The starting design was a nanobody (VHH) directed against the large ribosomal subunit protein uL18 of Acholeplasma laidlawii.

Target sequence: MINKKSSNETRQKRHLRIRKHVIGTPDRPRLNVFRSNTAIYVQIINDETHNTLTSANTKELKVGANIEGAAALGKAVAEQALKLGITKVVFDRGGYLYHGRIKALADAARAAGLEF

Starting binder: QVQLQESGGGLVQAGGSLRLSCAASGRTSSIYVYGWFRQAPGKEREFVATISWSSGYTYYTDSVKGRFTISRDNAKNTVYLQMNSLKPDDTAVYYCAALVGVGRPVENTNSYDYWGQGTQVTVSS

Computed backbone of the complex, before any changes:
Amino acid sequence: MINKKSSNETRQKRHLRIRKHVIGTPDRPRLNVFRSNTAIYVQIINDETHNTLTSANTKELKVGANIEGAAALGKAVAEQALKLGITKVVFDRGGYLYHGRIKALADAARAAGLEF
Amino acid sequence: QVQLQESGGGLVQAGGSLRLSCAASGRTSSIYVYGWFRQAPGKEREFVATISWSSGYTYYTDSVKGRFTISRDNAKNTVYLQMNSLKPDDTAVYYCAALVGVGRPVENTNSYDYWGQGTQVTVSS
Repeated sequence: MINKKSSNETRQKRHLRIRKHVIGTPDRPRLNVFRSNTAIYVQIINDETHNTLTSANTKELKVGANIEGAAALGKAVAEQALKLGITKVVFDRGGYLYHGRIKALADAARAAGLEF
Repeated sequence: QVQLQESGGGLVQAGGSLRLSCAASGRTSSIYVYGWFRQAPGKEREFVATISWSSGYTYYTDSVKGRFTISRDNAKNTVYLQMNSLKPDDTAVYYCAALVGVGRPVENTNSYDYWGQGTQVTVSS
């Protein structure tokens, strides 16, 4: 019996395809996004060393996992990155569509000074 | 190798202004962040301001916000610090510094790979 794939499994397949073309470097690390049911998570990753350089999430910020919370998260992670000298990233939308909360996060990160 | 040369220091009365310059030479293409630090007599060297070279993003210590402006001239490989509304507490040797790479805290002196020899700023009351 073959069951229909969950939406998370479909997202994971999209993310694997994106990762083939979205690779963070030491000079331009990868800004990765993940959503759970209750929170949005972001990391900035050096894929050559496999190190997370910084991270943030909506629970730590005490904001909702909604459009407004995603914008706050994008601003916060951008400000953290800038204090580490990181101004350029490769955006990894994590297999999510680029709209709604993902777009709000990205727009706020750009407005705060990250280039991607 | 990178060489940094500060200039523009001097004696100024409180409320006055000075503009410091930091000319960079050598293999400057690897520099991601330039910073200004200062060291008053008997104190540790402290963070003043940084500028990210490619993006132009600036970051300041709280005590100089609104009074100091860091800027750059990419064609001259020169970083500037415009210091306005100077106070006696701003008296220090000012150092230019350069950071190769990213991921190290820009406020920490230990993050920086190259330093100038410093220029004295003295603010009289």

Residues are numbered sequentially along each chain, not by an antibody scheme. All structures and effects on binding were computed, and none was measured.

The nanobody sat where a target helix ends (Leu82 to Leu84) and runs into a loop (Gly85 to Lys88). In its CDR3, Gly103 and Val106 formed backbone hydrogen bonds with target Leu84 and Lys83, Pro105 rested on Leu84, and Val102 lay against Gly85 and Ile86. From CDR2, Ser55 met target Thr87 and Tyr57 met Leu82, while Tyr32 of CDR1 reached Asp27 in another target loop.

## Trial 1: S54A

Against the starting design, the S54A variant was predicted to bind more weakly. Binder Ser54 had only grazed target Lys88, yet with alanine no reliable pose emerged. So marginal a contact did not explain the loss.

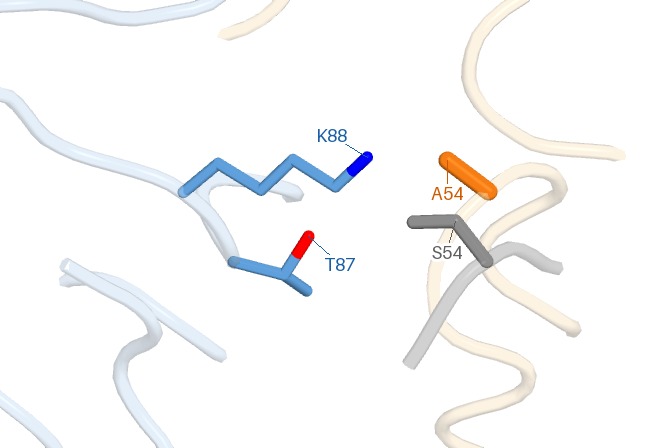
S54A near target Thr87 and Lys88, with the old side chain in gray, the new one in orange and target residues in blue. Dashes in these pictures mark polar contacts in a single prediction; the text follows the consensus of the predictions, so the two can differ.

## Trial 2: Y32W

Weaker binding was computed for Y32W. Binder Tyr32 had rested against target Asp27, whereas the tryptophan variant could not be placed with confidence. The larger indole may have fitted poorly beside that loop.

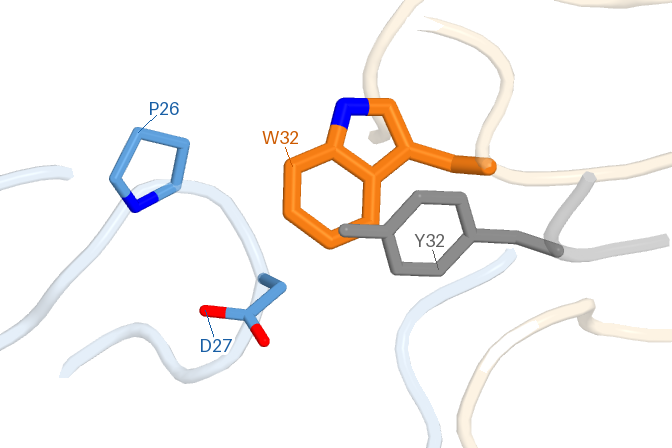
Y32W with target Pro26 and Asp27.

## Trial 3: Y59E

The Y59E variant kept roughly the same predicted affinity and was not retained. Tyr59 in CDR2 had brushed target Lys83. Glutamate could in principle pair with that lysine, but it made no stable contact with the target.

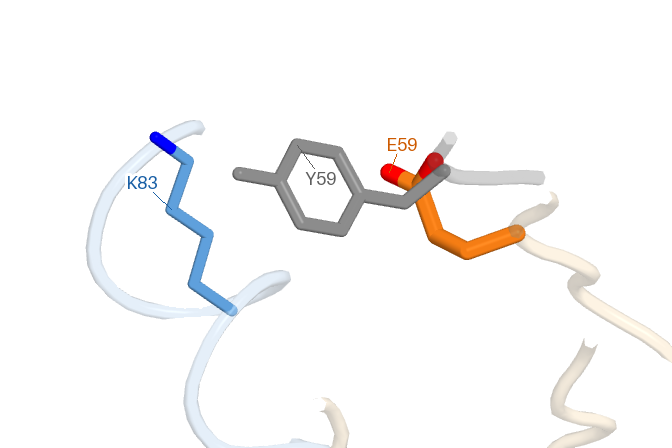
Y59E with target Lys83.

## Trial 4: S55G/V102P

The S55G/V102P variant was expected to bind less tightly than the running best. Binder Ser55 had lain against target Thr87, and Val102 against Gly85 and Ile86; the variant had no dependable pose. Glycine loosens a backbone and proline constrains it, but their effects could not be separated here.

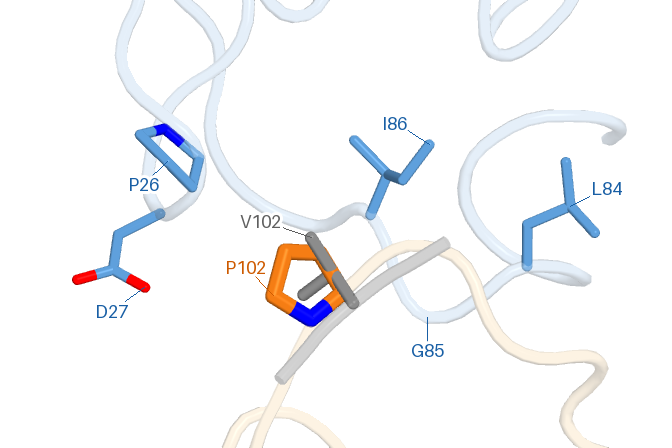
V102P with target Pro26, Asp27 and Leu84 to Ile86.

## Trial 5: V106T

For V106T, computed binding weakened. Binder Val106 had leaned on target Lys83 and shared a backbone hydrogen bond with it, but threonine left the pose uncertain. The two residues are similar in shape, suggesting that a hydroxyl was a poor substitute for a methyl against the lysine's aliphatic stem.

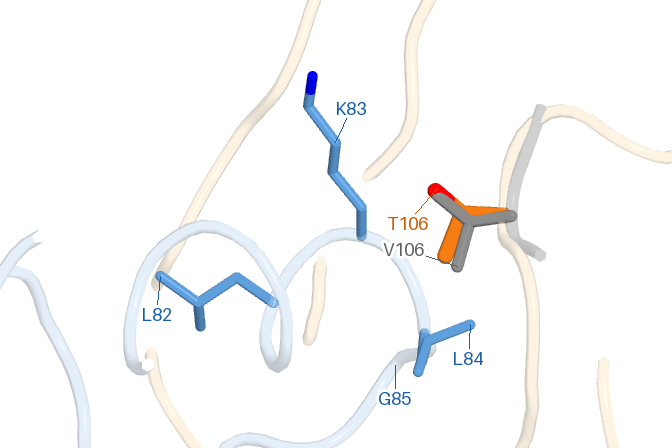
V106T, overlaid on the earlier design's pose, with target Leu82 to Gly85.

## Trial 6: G103A

The G103A variant lost predicted affinity. Binder Gly103 had hydrogen-bonded to the backbone of target Leu84, and no convincing pose remained with alanine. This close approach may have required glycine's small size or conformational freedom.

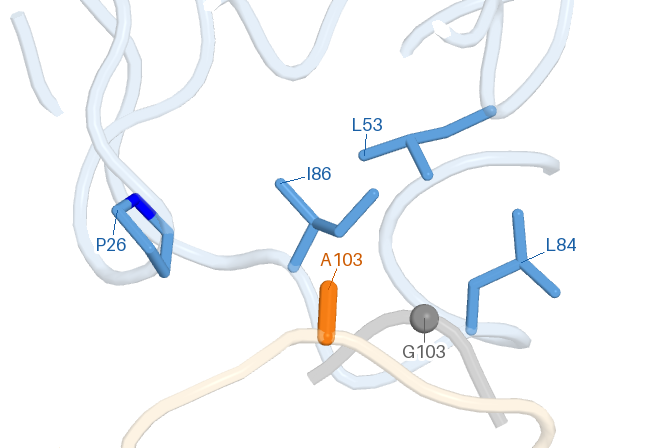
G103A with target Pro26, Leu53, Leu84 and Ile86.

## Trial 7: P105F

Beside the running best, P105F was modelled as the weaker binder. Pro105 of CDR3 had covered target Leu84, while the phenylalanine variant found no settled position. Both residues offer nonpolar surface, so proline's compactness or its restraint of the loop probably mattered.

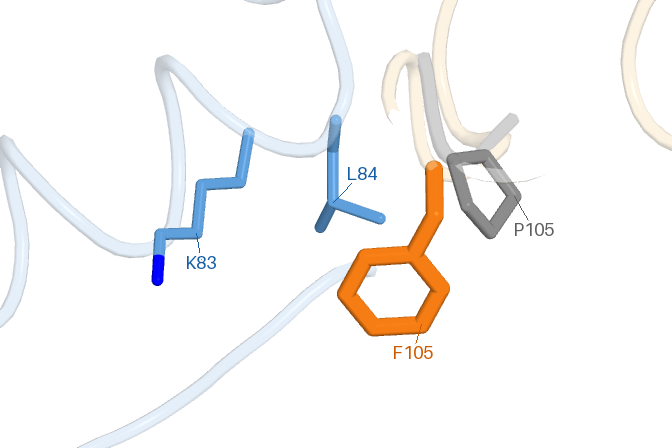
P105F with target Lys83 and Leu84.

## Trial 8: S55G

Much weaker binding was computed for S55G alone. The side chain of binder Ser55, which had met target Thr87, was removed, and no trustworthy pose was found. Lost contact or a more flexible CDR2 could have been responsible. This mutation might therefore have accounted for trial 4, leaving the effect of V102P unknown.

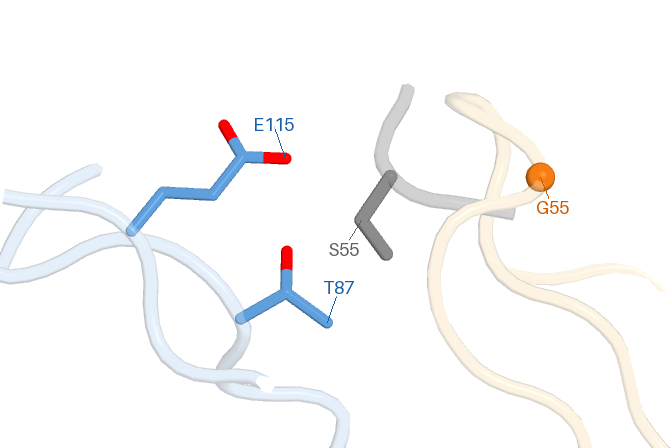
S55G, overlaid on the earlier design's pose, with target Thr87 and Glu115.

## Trial 9: S52F

The S52F variant suffered a large loss of predicted affinity. Ser52 in CDR2 had only skimmed target Thr87, and phenylalanine gave no reliable pose. A wholly nonpolar ring may have been ill suited to the threonine hydroxyl and the backbone groups nearby.

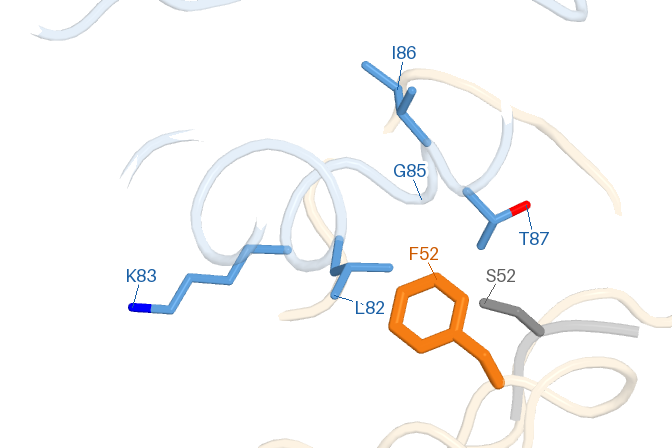
S52F with target Leu82, Lys83 and Gly85 to Thr87.

## Trial 10: V106I

The V106I variant was predicted to bind more tightly and became the running best. Binder Ile106 preserved both the backbone hydrogen bond and the packing with target Lys83. Its extra carbon plausibly improved the nonpolar fit, consistent with the loss predicted for the more polar threonine.

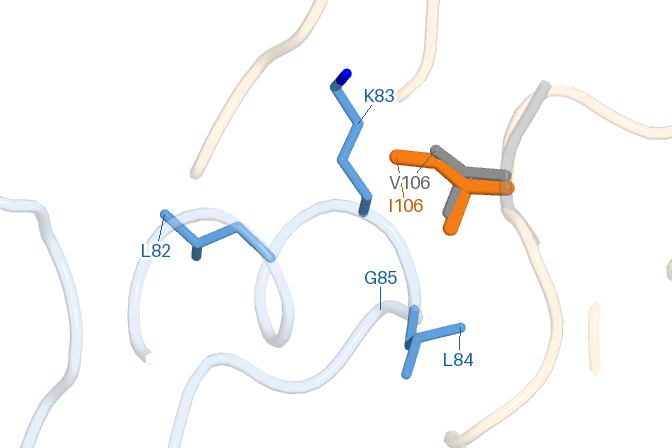
V106I with target Leu82 to Gly85.

## Trial 11: L99M

Tighter binding was computed for L99M, which was carried forward with V106I. Neither leucine nor methionine at this CDR3 position made lasting contact with the target. The contacts thus offered no explanation, although an indirect effect on the loop's shape was possible.

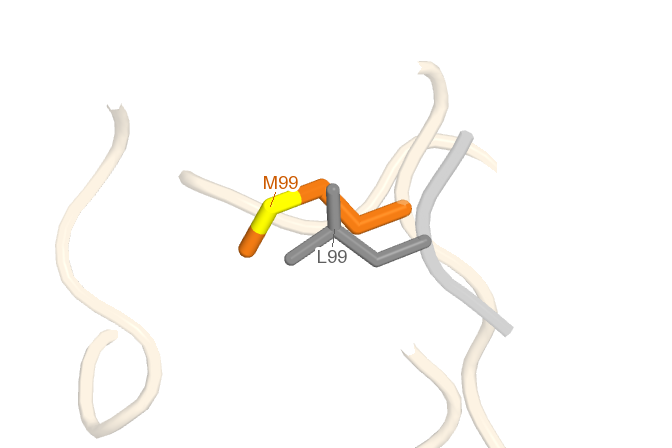
L99M, with no target residue close enough to be drawn.

## Trial 12: Y57V/Y59P

The Y57V/Y59P variant lost a great deal of predicted affinity. In the running best, binder Tyr57 lay against target Leu82 and Thr87, and Tyr59 against Lys83. Val57 reached only Thr87, and Pro59 had no persistent contact. CDR2 thereby lost its packing on the helix end, and proline may also have distorted its strand, but neither mutation was tested alone.

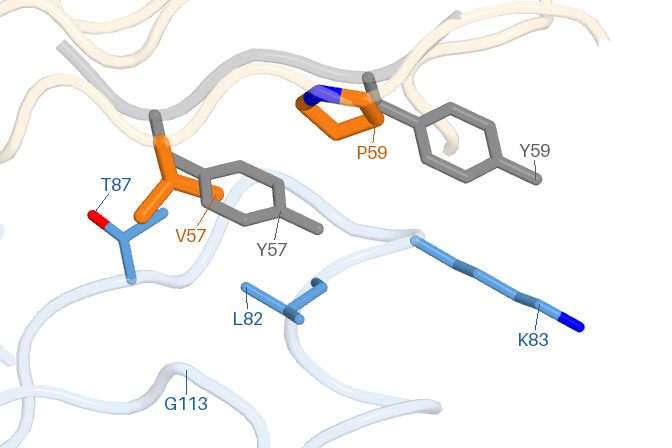
Y57V/Y59P with target Leu82, Lys83, Thr87 and Gly113.

## Trial 13: V102Q

Relative to the running best, V102Q was expected to bind far more weakly. Binder Val102 had packed against target Gly85 and Ile86. Glutamine instead lay against Ile86 and Lys88, hydrogen-bonding to Thr87 and to the backbones of Asp27, Thr87 and Lys88.

The surrounding interface also rearranged. Binder Tyr32 moved from target Asp27 to Lys88, while binder Ser54 and Gly103 gained hydrogen bonds to Glu115 and the Gly85 backbone, respectively. On target Thr87, the hydrogen bond from Ser55 and the packing from Tyr57 were lost. The new polar contacts apparently did not compensate for disturbing the original fit.

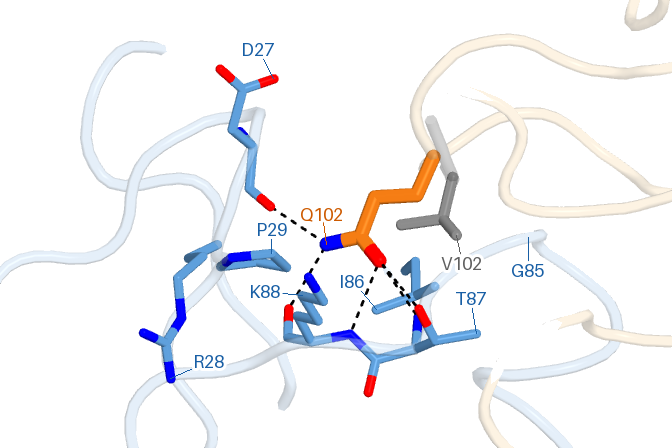
V102Q, with the old binder overlaid on the new pose, beside target Asp27 to Pro29 and Gly85 to Lys88.

## Trial 14: Y32P/V102I

Computed binding was essentially unaltered for Y32P/V102I, and the pair was not kept. Binder Pro32 gave up the tyrosine's contact with target Asp27, while Ile102 held on to Gly85 and Ile86 and also reached Pro29. Either both mutations mattered little, or a gain offset a loss.

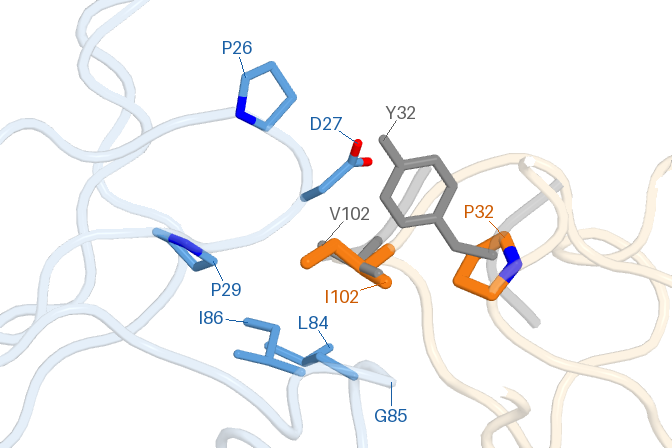
Y32P/V102I with target Pro26, Asp27, Pro29 and Leu84 to Ile86.

## Trial 15: S52H/G56T

The S52H/G56T variant gained predicted affinity and became the running best. Where binder Ser52 had grazed target Gly85 and Thr87, histidine packed against Leu82 and Gly85 and hydrogen-bonded to Thr87 and the Leu82 backbone. Binder position 56 had no stable target contact before or after. Elsewhere in the binder, Tyr32 gained a hydrogen bond to target Asp27, and Ser55 settled against Thr87 as Tyr57 left it.

Unlike phenylalanine, histidine has ring nitrogens that could satisfy the polar groups at this site. That offered a plausible explanation, although Thr56 may have contributed by shaping CDR2.

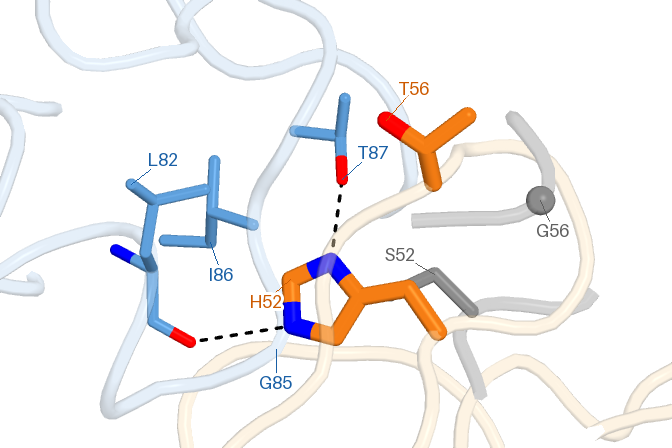
S52H/G56T with target Leu82 and Gly85 to Thr87.

## Trial 16: S54G

The S54G variant and the running best were predicted to bind about equally, so serine stayed. Like serine, binder Gly54 made only glancing contact with target Lys88. The hydroxyl thus seemed dispensable here, and the earlier loss with alanine may have reflected backbone preferences or the different background.

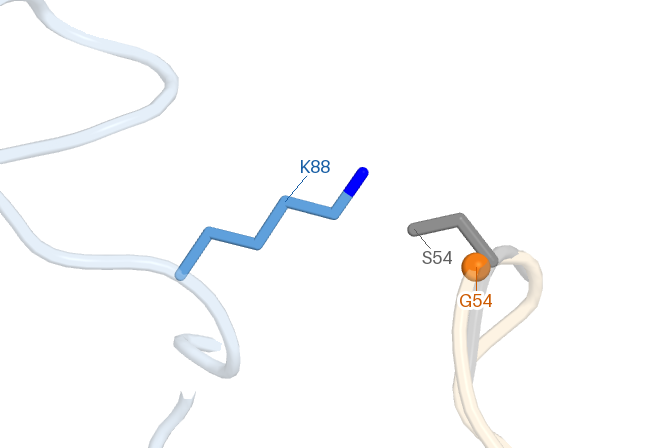
S54G with target Lys88.

## Trial 17: Y57F/V102I

Weaker binding was computed for Y57F/V102I. Binder Phe57 still rested on target Leu82, and Ile102 added Pro26 and Pro29 to the valine's contacts with Asp27, Gly85 and Ile86. However, binder Ser55 lost its hydrogen bond to Thr87. Either the missing tyrosine hydroxyl or the bulkier isoleucine could have shifted the fit.

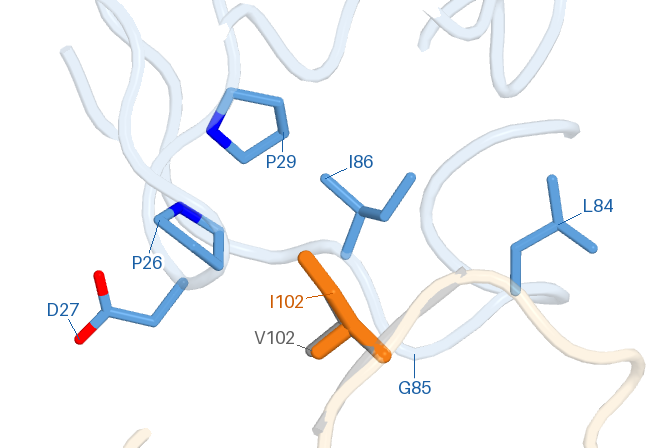
V102I with target Pro26, Asp27, Pro29 and Leu84 to Ile86.

## The resulting design

The best design overall came from trial 15 and carried S52H/G56T/L99M/V106I. It was predicted to bind far better than the starting design, although its modelled interface was only moderately certain.

Final binder: QVQLQESGGGLVQAGGSLRLSCAASGRTSSIYVYGWFRQAPGKEREFVATIHWSSTYTYYTDSVKGRFTISRDNAKNTVYLQMNSLKPDDTAVYYCAAMVGVGRPIENTNSYDYWGQGTQVTVSS

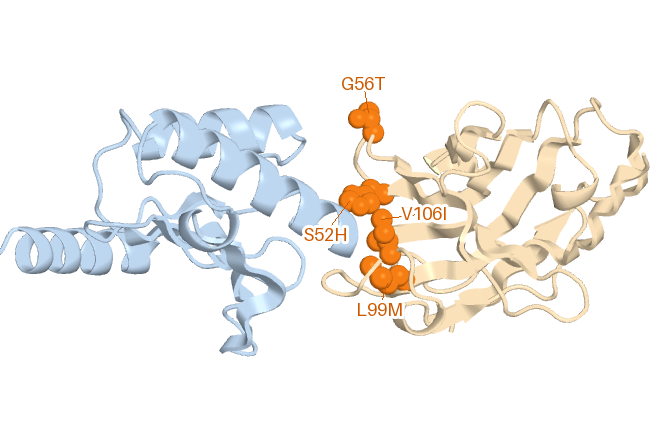
The whole final complex, with the target in pale blue, the binder in pale orange and the side chains that differ from the start as orange spheres.

The predictions favored a CDR3 held close to the target's helix end, with backbone hydrogen bonds from Gly103 and Arg104 to Leu84 and from Ile106 to Lys83. They preferred a small nonpolar residue at binder position 102, glycine at 103, proline at 105 and isoleucine at 106, with methionine at 99 helping for unclear reasons.

In CDR2, they favored a ring capable of hydrogen bonding at 52 (histidine, tested only alongside Thr56), serine at 55 against target Thr87, and tyrosine at 57 over Leu82. Binder Tyr32 and Tyr59 hydrogen-bonded to target Asp27 and Lys83 in the final model, but seemed less essential. The predictions argued against polar replacements at 102 or 106, added bulk at 32, 103 or 105, phenylalanine at 52, alanine at 54 and glycine at 55, and against extra contacts gained at the expense of the CDR2 hold on Thr87.